A binder for this site on an acyl-CoA thioesterase from Bacteroidota has to cope with mixed chemistry. Greasy strand residues lie between a charged helix and loops rich in polar groups, and any polar atom that gets buried needs a partner to replace the water it loses. Every structure and binding effect described here came from prediction, not from laboratory measurement.

The target: MKHTTELKIRGYHLDGYGHVNNARYLELLEEARWQYLDIINAKSYFEERNLAFVVVNINISYKYPITQGQTLRIETEPSKKGNTSWIFHQIGYLNDSSTQVIDAVVTFVLLDAKTGKPVKVNEEMQEVLLPR

The starting binder, 82 residues long: DEFSIALFMFFAVLRNAKENGIDDPETKKAARRLLKFLKKMEKELKAEGDEDDEDILEVAELMREGVEEYLKSGKFSFFFLQ

Predicted complex (target, then binder):
Amino acid sequence: MKHTTELKIRGYHLDGYGHVNNARYLELLEEARWQYLDIINAKSYFEERNLAFVVVNINISYKYPITQGQTLRIETEPSKKGNTSWIFHQIGYLNDSSTQVIDAVVTFVLLDAKTGKPVKVNEEMQEVLLPR
Amino acid sequence: DEFSIALFMFFAVLRNAKENGIDDPETKKAARRLLKFLKKMEKELKAEGDEDDEDILEVAELMREGVEEYLKSGKFSFFFLQ
Repeated sequence: MKHTTELKIRGYHLDGYGHVNNARYLELLEEARWQYLDIINAKSYFEERNLAFVVVNINISYKYPITQGQTLRIETEPSKKGNTSWIFHQIGYLNDSSTQVIDAVVTFVLLDAKTGKPVKVNEEMQEVLLPR
Repeated sequence: DEFSIALFMFFAVLRNAKENGIDDPETKKAARRLLKFLKKMEKELKAEGDEDDEDILEVAELMREGVEEYLKSGKFSFFFLQ
């Protein structure tokens, strides 16, 4: 499943020179991931199973500048990566165009909150996190 | 334990990046400390060969790859811990 998040760029996203601060992209991408997780009701699933959602790698390619008054349209799509890991692939577009502003691969794991150890991917988790 | 420490160090790098910037010298310094720690931890776990550490090693390698890319390229190849 793919989810679209639209975020208007405001003055408080900019550095002193009028461009979106690079660290702000981290927050914008995070908001989009939380919107996805909210839509699939993942928070209750994690809570019921004592799971902690943890990002352990993020790779961002910055492709085009964006500034105040423009909209960053982020498409977020999760997938299985490895034995204990998952990906959110997040592509941000400029306004309603096909111009890519950012392309991010966000790798996360689920930790058992009691032991602090990674939890292996299983079928139930894939059905919850990767709905069709 | 060492994995919990690695996660804490990872979080500290991300917190500093968010507060002070990805290019901030303290962010890079924190990233270098984490890289050293991860390399040592991975080496020790691999030498022991304990099958129960397989999942921890996978996560440690993911974190190390992200930190190495960040330090090497200076690009938006970095990692983020909630």

Each step mutated the incumbent, the best binder up to that point.

## Step 1: positions 56, 58 and 80

With alanine in place of Ile56, arginine in place of Glu58 and methionine in place of Phe80, predicted binding came out far weaker. No reliable pose emerged. Ile56 had rested on the target's Lys117, Phe80 had lacked a steady partner, and Glu58 had hydrogen-bonded to the target's Thr84 and Ser85. Reversing that charge was a plausible culprit, though untested alone.

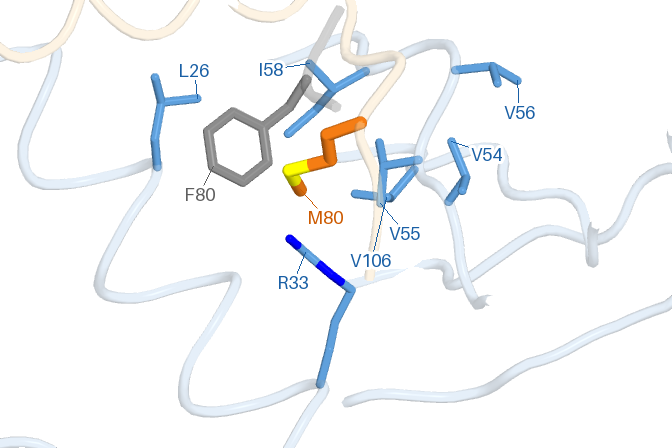
Methionine in place of Phe80, overlaid on the earlier pose near target Val54 to Val56, with the old side chain gray, the new orange and the target blue. The close-ups each come from a single predicted structure, whose polar contacts are dashed; the text goes by what most predictions agree on, which may be fewer bonds.

## Step 2: positions 56, 76 and 82

The binder received tryptophan in place of Ile56, leucine in place of Phe76 and valine in place of Gln82. Its predicted grip loosened, and its placement became uncertain. Phe76 had met the target's Ile60 through packing and a backbone hydrogen bond, while Gln82 had held nothing steadily. Bulky tryptophan may also have fitted poorly beside the target's Lys117.

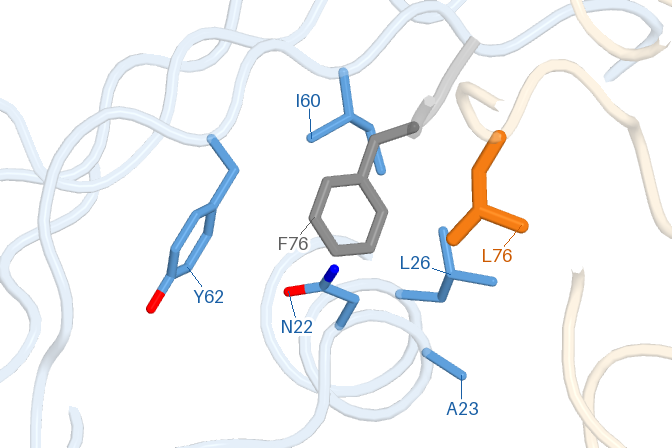
Leucine in place of Phe76, with target Leu26, Ile60 and Tyr62.

## Step 3: positions 4 and 62

Arginine in place of Ser4 and isoleucine in place of Leu62 made for a better predicted binder, the new incumbent. Where serine had found no lasting partner, the long arginine hydrogen-bonded to the backbone of the target's Thr115. Ile62 kept leucine's contact with target Thr107 but lost those with Val56 and Asn57. The pose also shifted, so neither mutation could claim the gain alone.

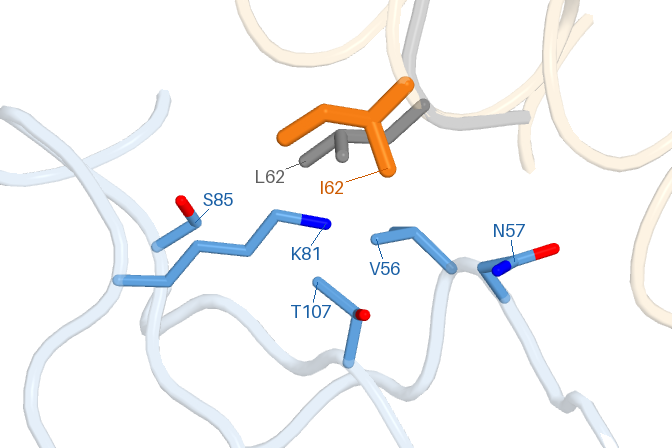
Isoleucine in place of Leu62, with target Val56, Asn57 and Thr107.

## Step 4: positions 17 and 63

Carrying leucine in place of Ala17 and glutamate in place of Met63, the binder underperformed the incumbent in the prediction. Position 17 had little contact either way. Met63 had packed against the target's Val56, which glutamate only grazed, and the binder's Phe10 and Val59 each lost a greasy contact. A charge probably suited this nonpolar patch poorly.

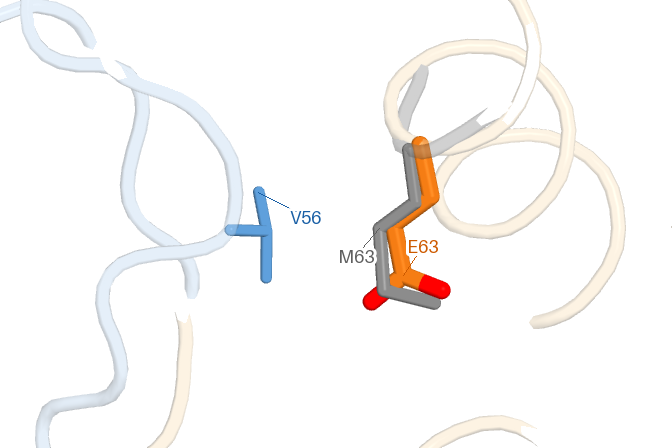
Glutamate in place of Met63, with target Val56.

## Step 5: position 66

In the model, threonine in place of Gly66 appeared to improve binding, and it was kept. Glycine had only brushed the target's Asn57, whereas threonine hydrogen-bonded to that residue and to the backbone of Val56. Its small hydroxyl-bearing side chain seemed well matched to this polar strand edge. The pose shifted too, returning the binder's Ile62 to target Val56 while Phe3 and Phe10 shed some packing.

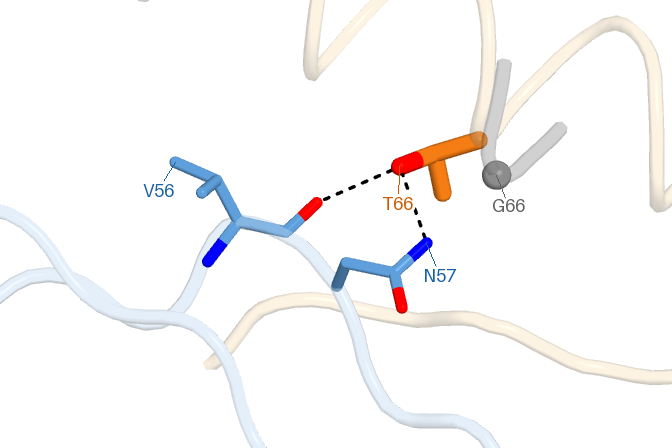
Threonine in place of Gly66, with target Val56 and Asn57.

## Step 6: positions 58 and 79

With tyrosine in place of Glu58 and tryptophan in place of Phe79, computed binding was far weaker, with no dependable pose. Glu58 had nestled into the target's Gly82 to Ser85 loop, bonding to backbone and hydroxyl groups, a network that tyrosine probably could not reproduce. Phe79's packing on target Val55 and Val56 was also at stake.

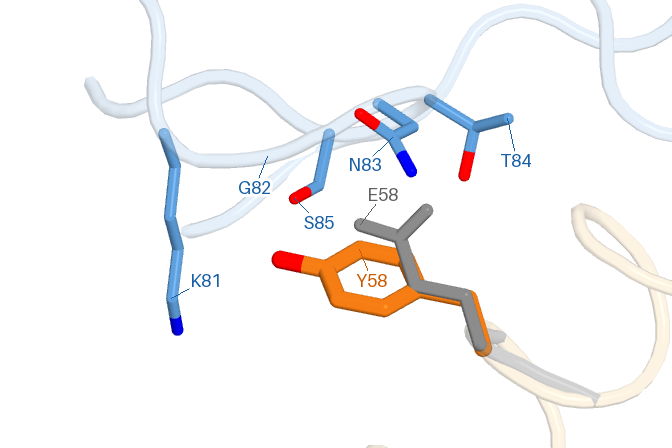
Tyrosine in place of Glu58, overlaid on the earlier pose, with target Gly82 to Ser85.

## Step 7: positions 4 and 80

Tyrosine went in place of Arg4, and leucine in place of Phe80. The modelled grip loosened. Arginine's hydrogen bonds to the backbone of target Lys114 and Thr115 vanished, perhaps because tyrosine offered fewer donors. Leu80 traded a backbone bond with target Val55 for packing on Leu26 and Ile58.

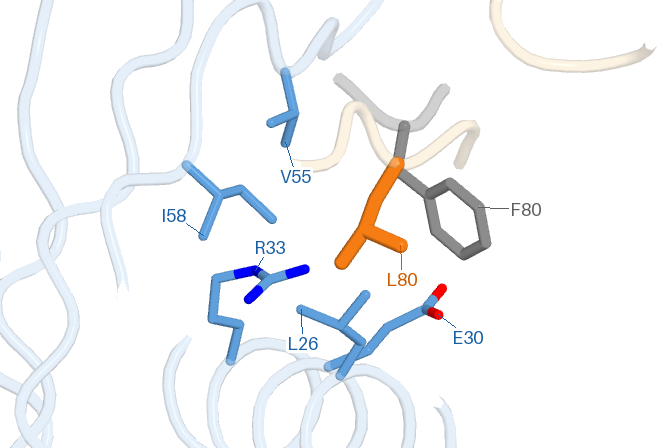
Leucine in place of Phe80, with target Leu26, Val55 and Ile58.

## Step 8: positions 10 and 66

Lysine in place of Phe10 and leucine in place of Thr66 made for a far worse predicted binder that could not be placed with confidence. Both original residues had engaged the target's Val56. Lysine brought charge to a greasy contact and leucine lacked threonine's hydroxyl, so either could have been responsible.

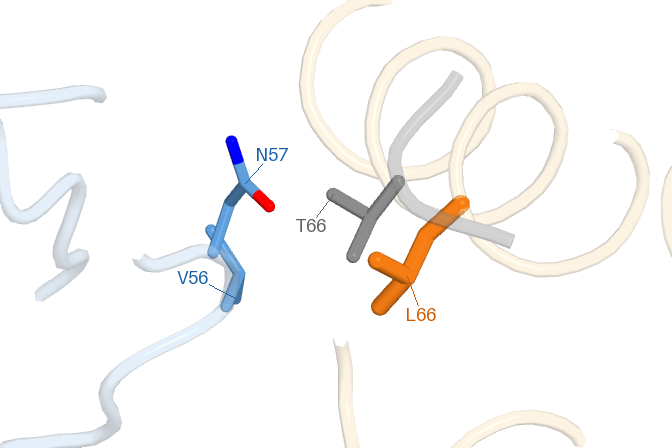
Leucine in place of Thr66, with target Val56 and Asn57.

## Step 9: positions 3 and 66

A variant with threonine in place of Phe3 and leucine in place of Thr66 fell far below the incumbent in predicted binding. Again the pose was unresolved. Phe3 had laid its ring against the target's Gly116 and Pro118, a surface threonine could hardly cover. Leu66 was now a repeat suspect, though never isolated.

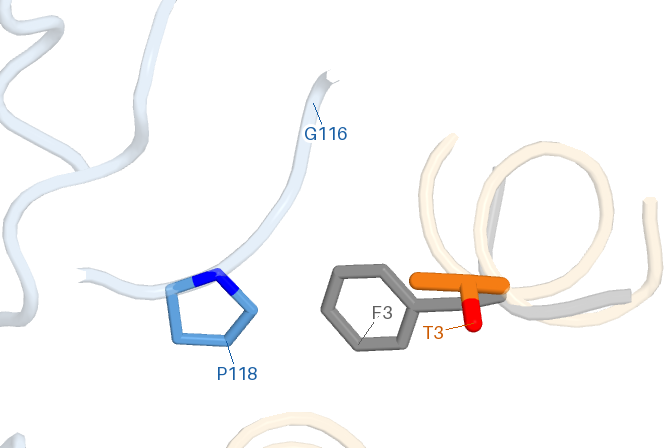
Threonine in place of Phe3, overlaid on the earlier pose, with target Gly116 and Pro118.

## Step 10: positions 10, 56 and 78

Glutamine in place of Phe10, leucine in place of Ile56 and alanine in place of Phe78 appeared to leave the modelled binder far worse, without a trustworthy pose. The originals had packed on target Val56, packed on Pro118 and bonded to the Ile58 backbone, respectively. Losing two aromatic rings may have been costly.

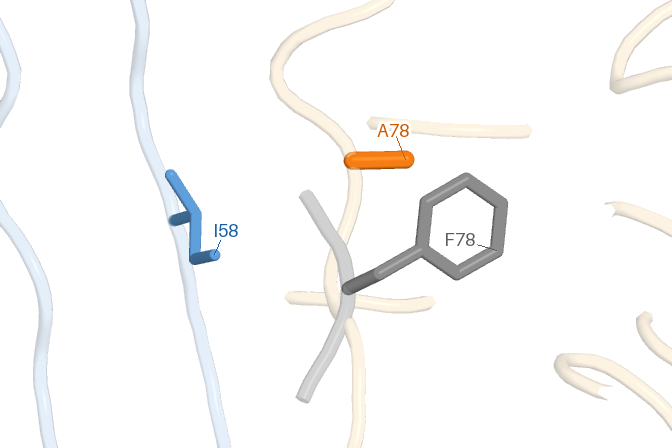
Alanine in place of Phe78, overlaid on the earlier pose, with target Ile58.

## Step 11: position 10

With leucine in place of Phe10, predicted binding came out weaker. Leucine failed to hold the target's Val56, and the binder's Asp55 slipped off Pro118, although its Lys75 gained a hydrogen bond to target Asn59. Greasiness alone seemed insufficient here: the ring's size and reach probably mattered.

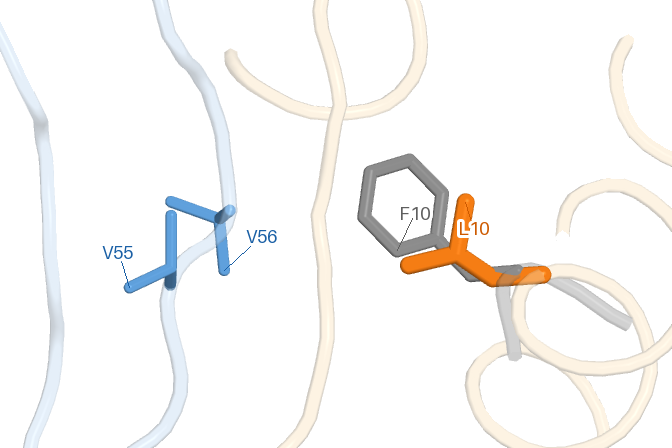
Leucine in place of Phe10, with target Val55 and Val56.

## Step 12: positions 58 and 69

The binder took lysine in place of Glu58 and serine in place of Glu69. Its computed grip loosened drastically, leaving no convincing pose. Glu69 had merely skimmed the target's Asn57, so suspicion fell on position 58, where lysine could not accept the target loop's hydrogen bonds as a carboxylate did.

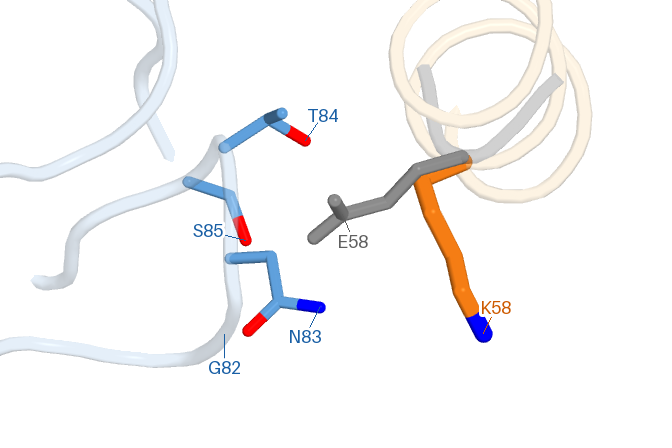
Lysine in place of Glu58, with target Gly82 to Ser85.

## Step 13: position 81

Methionine in place of Leu81 made for an essentially unchanged binder in the prediction, and the incumbent stayed. Leucine had grazed target Phe53 and Val54, and methionine grazed Leu26 and Glu30. The binder's Phe78 lost its backbone bond to target Ile58, seemingly at little cost.

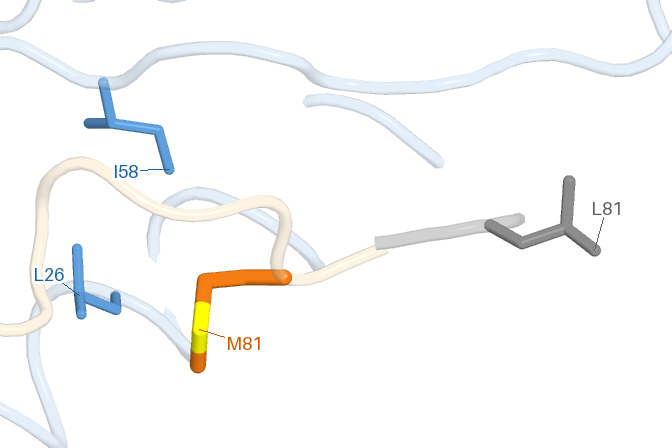
Methionine in place of Leu81, with the old binder overlaid on the new pose, near target Leu26 and Ile58.

## Step 14: positions 76, 77 and 80

Bearing alanine in place of Phe76, asparagine in place of Ser77 and proline in place of Phe80, the binder was predicted to outperform the incumbent and replaced it. The contacts did not explain why. Ala76 only brushed target Leu26, while positions 77 and 78 lost hydrogen bonds to the target's Ile58 backbone and position 80 lost its bond to Val55.

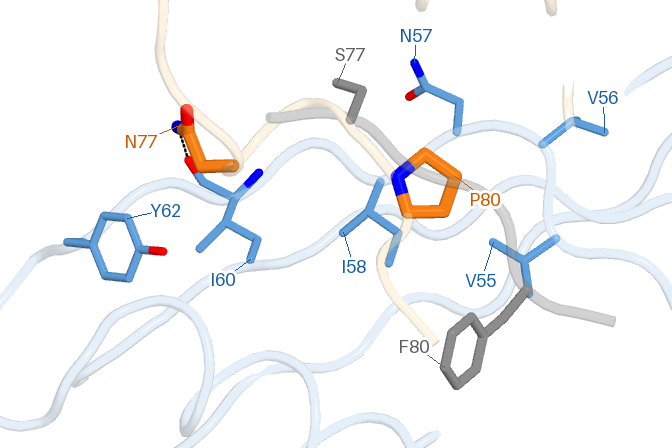
Asparagine in place of Ser77 and proline in place of Phe80, with the old binder overlaid on the new pose, along target Val55 to Ile58.

## Step 15: position 79

In the model, glutamate in place of Phe79 appeared to strengthen binding, and it was carried forward. By then the ring had only fleeting contact with target Leu26 and Ile58. Glutamate formed a salt bridge with the target's Arg33, which presumably outweighed sitting against the like-charged Glu30.

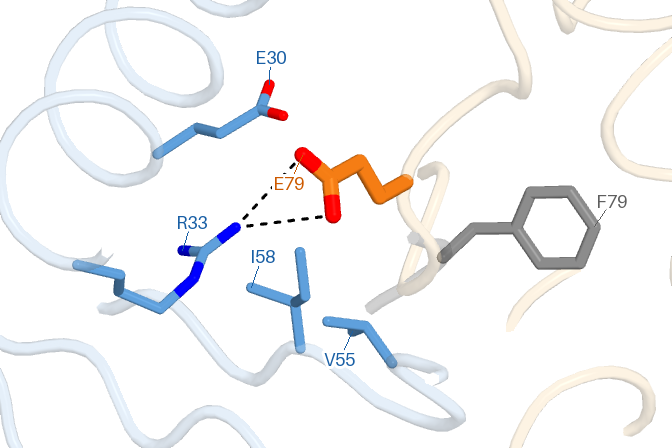
Glutamate in place of Phe79, with the old binder overlaid on the new pose, near target Glu30 and Arg33.

## Step 16: positions 63 and 81

With isoleucine in place of Met63 and glutamine in place of Leu81, predicted binding came out stronger, and both were kept. Isoleucine packed on the target's Val56 as methionine had, and position 81 had no steady partner before or after. The contacts left the gain unexplained.

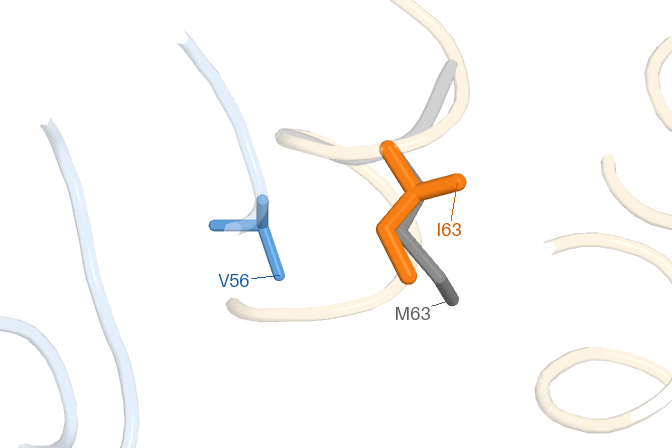
Isoleucine in place of Met63, with target Val56.

## What the target wants

The best design combined the mutations of steps 3, 5, 14, 15 and 16. It had a confidently modelled interface and was predicted to bind far better than the start.

Its sequence: DEFRIALFMFFAVLRNAKENGIDDPETKKAARRLLKFLKKMEKELKAEGDEDDEDILEVAEIIRETVEEYLKSGKANFEPQQ

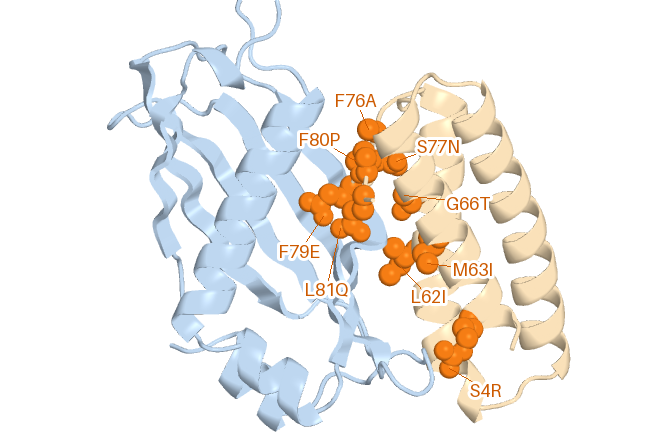
The final complex, with the target pale blue, the binder pale orange and side chains differing from the start as orange spheres.

The predictions favored a greasy center. The binder's Phe10, Ile62 and Ile63 surrounded target Val56, its Phe3, Ile56 and Val59 covered Pro118, and its Leu7 and Phe11 met Leu111 and Val54, respectively.

Around that center they favored matched polar groups: a small hydroxyl at binder position 66 for target Val56 and Asn57, a carboxylate at 58 for the Gly82 to Ser85 loop, and arginine at 4 for the Lys114 and Thr115 backbone. The binder's Glu79, Asp55 and Lys18 made salt bridges to target Arg33, Lys120 and Glu27, respectively. Single mutations supported Phe10, Thr66 and Glu79, while the case for the rest was less direct.

The predictions argued against shrinking Phe10 and, more tentatively, against placing charge beside the target's Val56, removing the hydroxyl of Thr66, or giving position 58 a positive or aromatic side chain.